# Nanobody substitutions against a DUF2007 domain-containing protein

The target was a DUF2007 domain-containing protein from the Chryseobacterium group.

Target sequence: MELITLRIFNTEIEAEMLKIFLETNGVEAFVFGNILANTYNLFNTTSGGVQLKVSENDFEKANELMTEFYNKDNQ

Starting nanobody (numbered sequentially, not by an antibody scheme): QLQLVESGGGLVQAGGSLRLSCTASGSTDIMGWFRQGPGKEREFVAYIRWDDGSTYYADSVKGRFTISRDNAKNTLYLQMNSLKSEDTAVYYCAAVPDSDRSRFVWGKGTRVTVSS

Folding the sequences together gives this model.
């Protein structure tokens, strides 16, 4: 099983909100790049931010849910 | 379970101000605002962690919008100043309940229209 990056965020809390939405809808998600709590590093030039990842088996479903999260249809 | 009720949307002239409110029916861990403009993705605006009061803002609204809360009323506010036509959107309240952190809740949305 391979984890695939679904989306990159500037803050952990943004990633956490989407993670919770995915899990509410049955897709397990994992947050990577919470770097300041685990690795104290002033210049992390390799950081793409906070990454939210899902299994490759869930990627298509996760992508559909992410689209719903950010592109709510009209009321 | 947890319900969110937004209010305060409306029509406002560019340069004007508007205050949005969102009342939660119960305790929350995280509350925030997203918005979706015409033909755009819904985007993050601002949110607050209730336990320590930490706030975060999208770059596009920093210095113009202020998020705040009233703990006694379980109410989140968004003070929007120096409004621009680009701020025209449906604004959605979002929350994670304190009692069940695995549940994400959206409000119905409130429309803000900024006229030039």

All structures and outcomes were computed rather than measured, with binding predicted from a model's score for the interface.

## 1. S102P/F104P

The first candidate put prolines in place of binder residues S102 and F104, whose contacts were unknown because the starting nanobody could not be placed reliably on the target. It was inferior by the score, and the starting design remained the incumbent. Its placement was also uncertain, so contacts could not explain the result, and neither proline could be blamed individually.

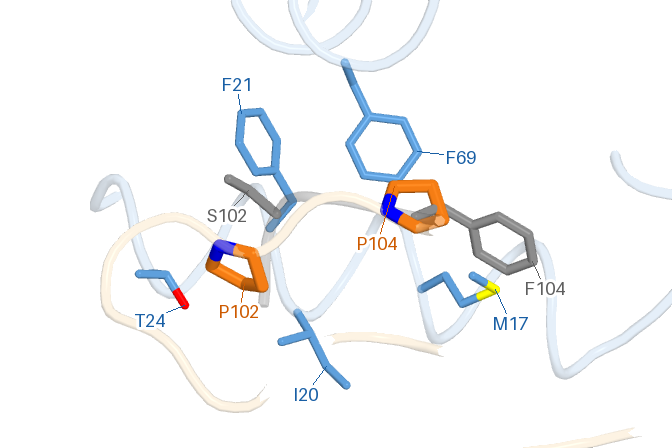
S102P/F104P near target M17, I20, F21, T24 and F69, with the old binder overlaid on the new pose, old side chains gray, new ones orange and target residues blue. Dashes in these pictures mark polar contacts in a single prediction; only those that persist from model to model count as bonds in the text.

## 2. P97A

Binder P97, likewise without assignable contacts, became alanine. The modelled interface improved, and P97A was carried forward. The nanobody now adopted a defined pose, although A97 made no consistent contact with the target. Removing proline's backbone constraint may have let the surrounding loop present other residues more favorably.

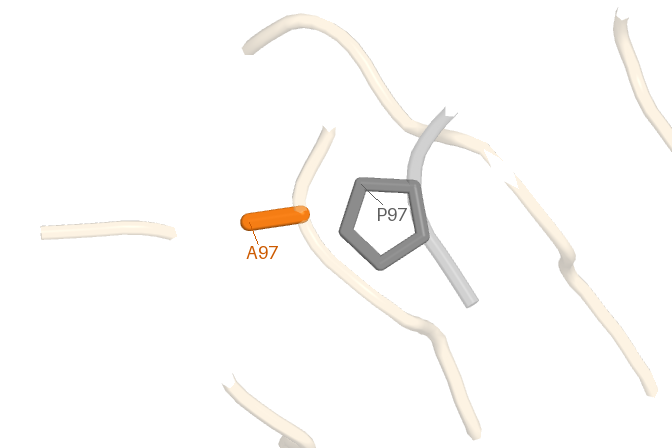
P97A, with no target residue near enough to be drawn.

## 3. F104L

In the incumbent, binder F104 lay against target M17, F21 and F69, while its backbone hydrogen-bonded to target T24. With leucine in its place, the modelled interface deteriorated sharply, and F104 was kept. The candidate had no reliable pose. Leucine is hydrophobic too, so this nonpolar patch probably favored the size and flat shape of the aromatic ring.

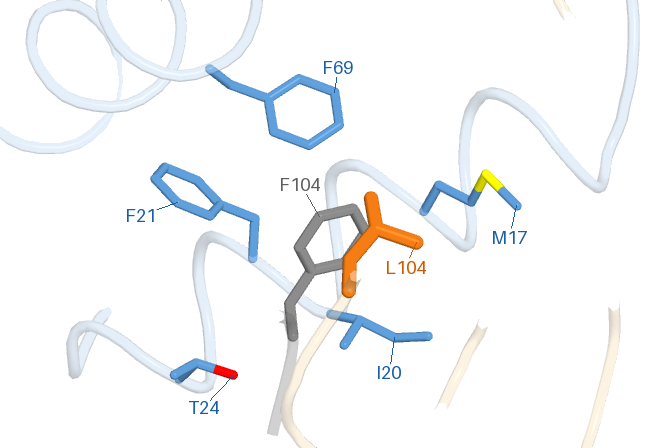
F104L beside target M17, I20, F21, T24 and F69.

## 4. I30G/S102R

Two binder residues changed together: I30, which grazed target M17 and I20, became glycine, and S102, which grazed target T24, became arginine. The modelled interaction got much stronger, and both substitutions entered the incumbent. G30 had no persistent contact, whereas R102 formed a salt bridge with target E16 and rested against I20. Arginine plausibly suited this spot by combining a positive tip with a long aliphatic stem, although this comparison could not separate its contribution from that of G30.

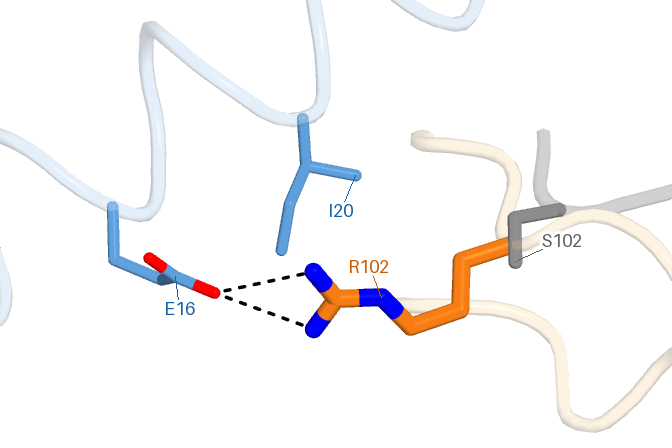
S102R with target E16 and I20.

## 5. D29Y

Tyrosine replaced binder D29, which had no regular partner on the target. The candidate proved inferior by the score and was dropped. Y29 found no partner either, leaving the decline unexplained by contacts.

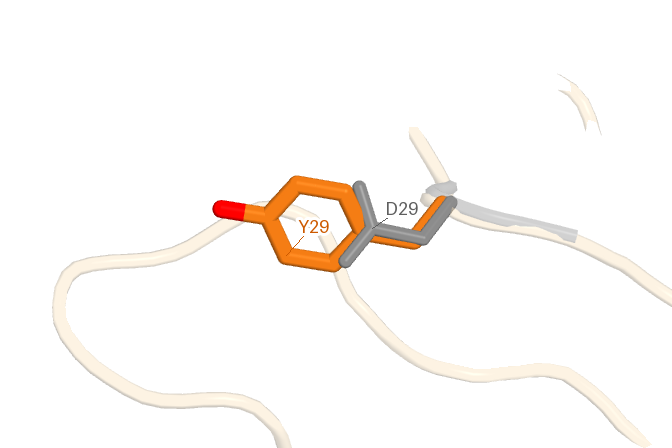
D29Y, with no target residue within drawing range.

## 6. D51S

Binder D51, also lacking a consistent target contact, was changed to serine. The modelled interface was essentially unchanged, and the incumbent stood. S51 did not engage the target, which suggested that the charge at this position mattered little.

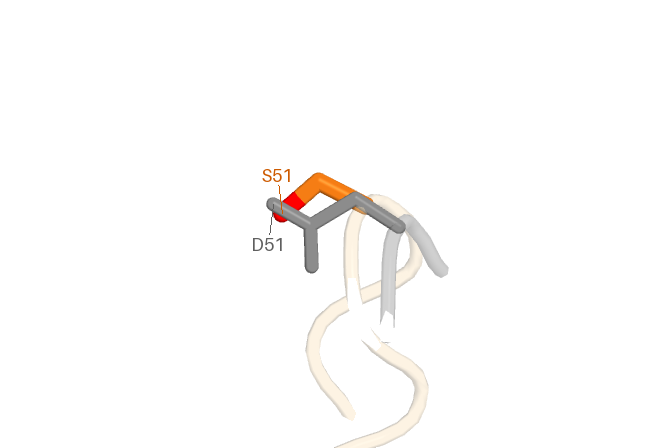
D51S, with no target residue close enough to appear.

## 7. Y56W

Binder Y56, which sat against target I13, was enlarged to tryptophan. By the score the two designs were comparable, so tyrosine stayed. W56 also met I13, and the larger ring apparently added nothing useful to a contact that tyrosine already supplied.

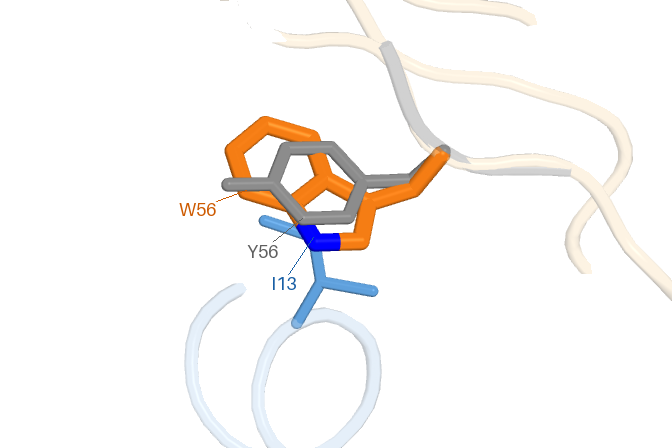
Y56W next to target I13.

## 8. R102I

Isoleucine replaced binder R102, which paired with target E16 and lay along I20. The modelled interaction got weaker, and arginine was retained. I102 only brushed target I20 and T24, and elsewhere binder R42 lost its contact with target K72. A shorter, uncharged side chain could not keep the salt bridge, a likely reason for the decline. Since G30 was present in both designs, this result supported a contribution from R102 itself.

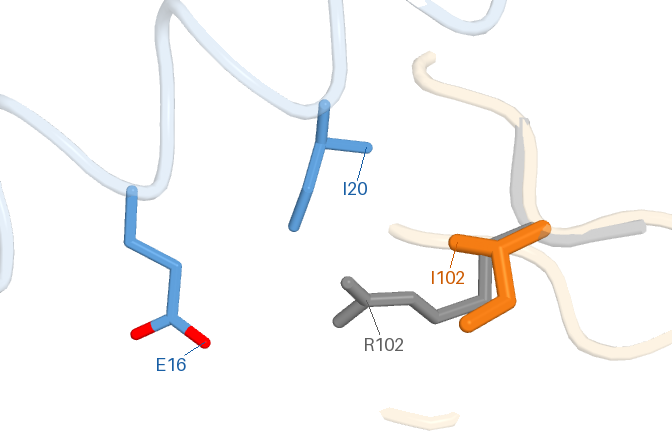
R102I with target E16 and I20.

## 9. D52S

Binder D52, which made no sustained contact with the target, became serine. This candidate was superior by the score and became the incumbent. S52 made no sustained contact either, so the contacts did not account for the gain. An indirect effect on loop shape or overall charge was possible, although the same exchange at neighboring position 51 had been neutral.

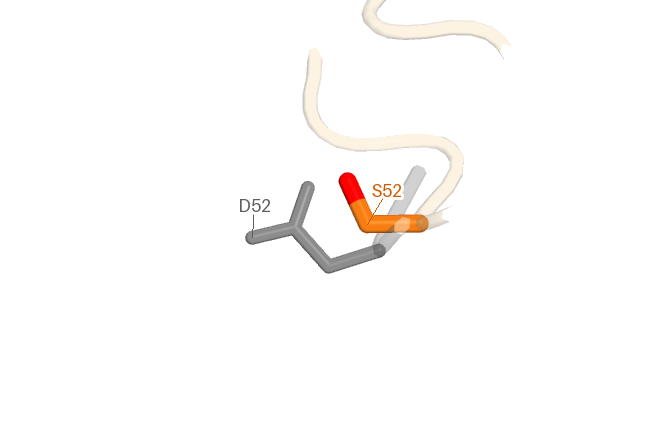
D52S, with no target residue near enough to be shown.

## 10. R103Y

Binder R103, which leaned on target T24, was exchanged for tyrosine. The modelled interaction held about level, and the substitution was not adopted. Y103 kept the T24 contact, while binder V96 gained one with target M17. Touching T24 seemed not to require a positive charge.

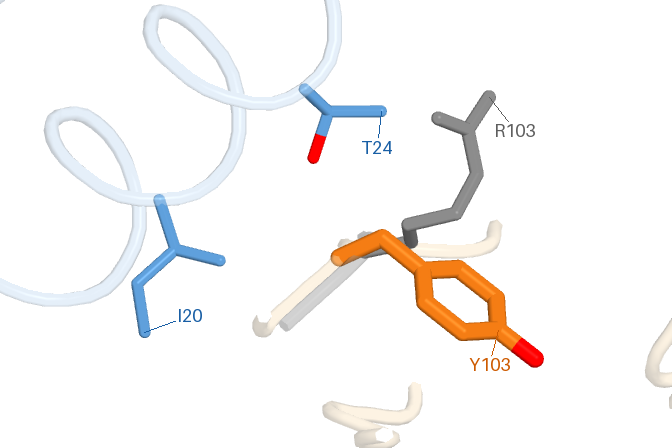
R103Y near target I20 and T24.

## 11. Y56V/R102V

Valines replaced binder Y56, which contacted target I13, and binder R102, which engaged target E16 and I20. The modelled interface deteriorated, and neither substitution was kept. V56 still reached I13, and V102 touched target I20 and E23 but could form no salt bridge. Binder F44 gained a contact with target M17, while binder R103 lost its contact with T24. Loss of the E16 pairing was a plausible cause, consistent with R102I, but the effect of Y56V was not isolated.

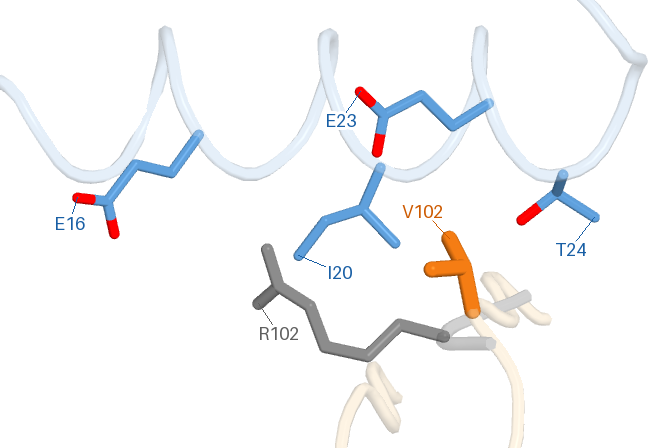
R102V among target E16, I20, E23 and T24.

## 12. Y47D

Aspartate was substituted for binder Y47, which covered target I13 and M17. The modelled interaction became far weaker, and the incumbent kept its tyrosine. The candidate could no longer be positioned with confidence. A short, charged side chain was probably a poor match for two hydrophobic partners, since it offered little packing surface and would be costly to bury.

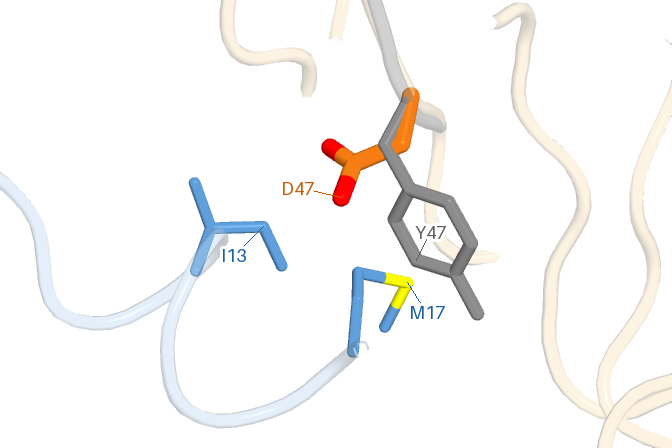
Y47D near target I13 and M17, with the variant overlaid on the earlier design's pose.

## 13. D100P

Binder D100, a loop residue with no stable target contact, became proline. The score did not meaningfully separate the candidate from the incumbent, which was retained. P100 also lacked a partner, and the loop appeared to tolerate a more rigid backbone at this point.

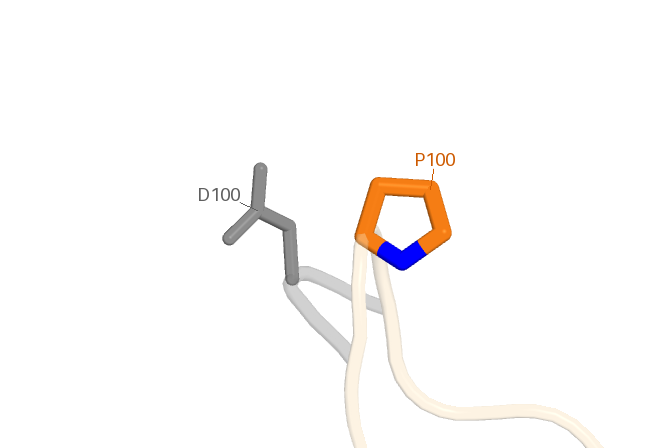
D100P, with no target residue close enough to be drawn.

## 14. D98L

Leucine took the place of binder D98, which did not consistently touch the target. The modelled interface neither improved nor deteriorated appreciably, and D98 stayed. L98 gained no lasting contact, so its hydrophobic surface presumably had nothing on the target to cover.

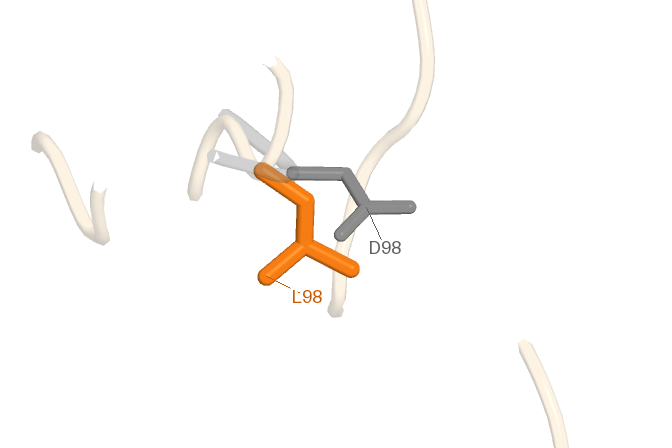
D98L, with no target residue in drawing range.

## 15. V96L

Binder V96, which rested on target I20, was lengthened to leucine. The result was inferior by the score, leaving valine in place. L96 reached both target M17 and I20, and binder F44 and Y56 gained contacts with target M17 and E12, respectively. However, binder R42 lost its hydrogen bonds to the backbone of target E68 and F69, and binder F104 lost contact with I20. The extra bulk may have shifted the nanobody, trading well-placed interactions for less useful ones.

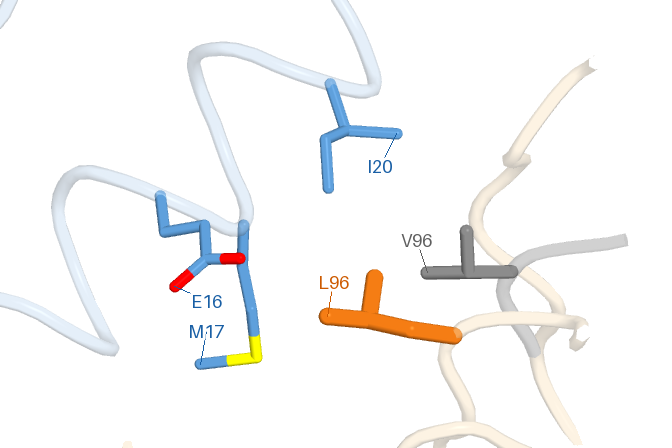
V96L with target E16, M17 and I20.

## 16. R103D

The charge of binder R103, in contact with target T24, was reversed by substituting aspartate. The modelled interaction was about as strong as before, and the incumbent was unchanged. D103 still met T24, although binder R102 lost its contact with target I20. Together with R103Y, this suggested that position 103 was permissive, and it hinted that R102 mattered more for its salt bridge than for its packing.

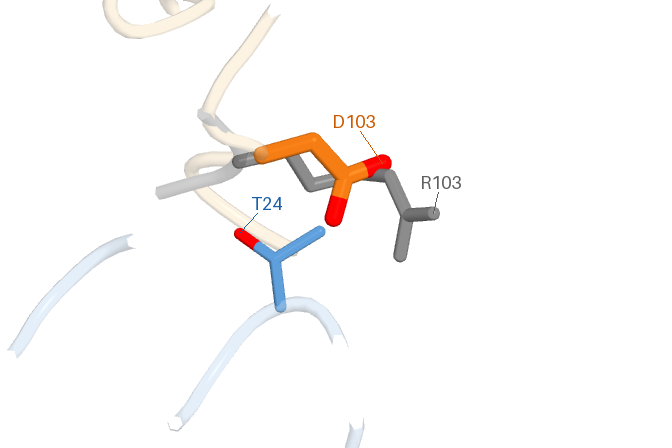
R103D beside target T24.

## The best design and what the predictions favor

The best design was candidate 9, carrying I30G/D52S/P97A/S102R. It was far superior to the starting nanobody by the score, and its interface was predicted with confidence.

Final sequence: QLQLVESGGGLVQAGGSLRLSCTASGSTDGMGWFRQGPGKEREFVAYIRWDSGSTYYADSVKGRFTISRDNAKNTLYLQMNSLKSEDTAVYYCAAVADSDRRRFVWGKGTRVTVSS

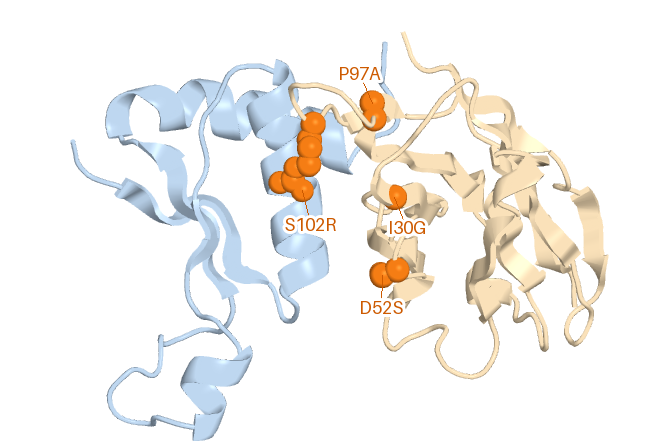
The whole final complex, with the target pale blue, the binder pale orange and side chains that differ from the start as orange spheres.

The predictions favored aromatic cover for the hydrophobic helical surface formed by target I13, M17, I20, F21 and F69. Binder F104 contacted all of these except I13 and hydrogen-bonded to target T24 through its backbone, while binder Y47 covered I13 and M17. Replacing either ring caused a large predicted loss. Binder F34, F44 and W106 extended this cover but were not varied. Tyrosine and tryptophan served comparably at binder position 56, and compact valine was preferred to leucine at 96.

Polar interactions bordered this core. The predictions favored a long, positive side chain at binder position 102, where arginine joined binder R49 in pairing with target E16. Binder E41 formed a salt bridge with target R7, binder R42 hydrogen-bonded to the target backbone at E68, F69 and Y70, and binder Q36 did so at K72. Of these binder residues, only R102 was tested by substitution.

Away from direct contacts, the predictions favored alanine over proline at binder position 97, serine over aspartate at 52 and aspartate over tyrosine at 29, while positions 51, 98, 100 and 103 tolerated the changes tried. At the interface, they argued against removing the ring at 104, placing an acid at 47, adding bulk at 96 or exchanging R102 for a short hydrophobic residue.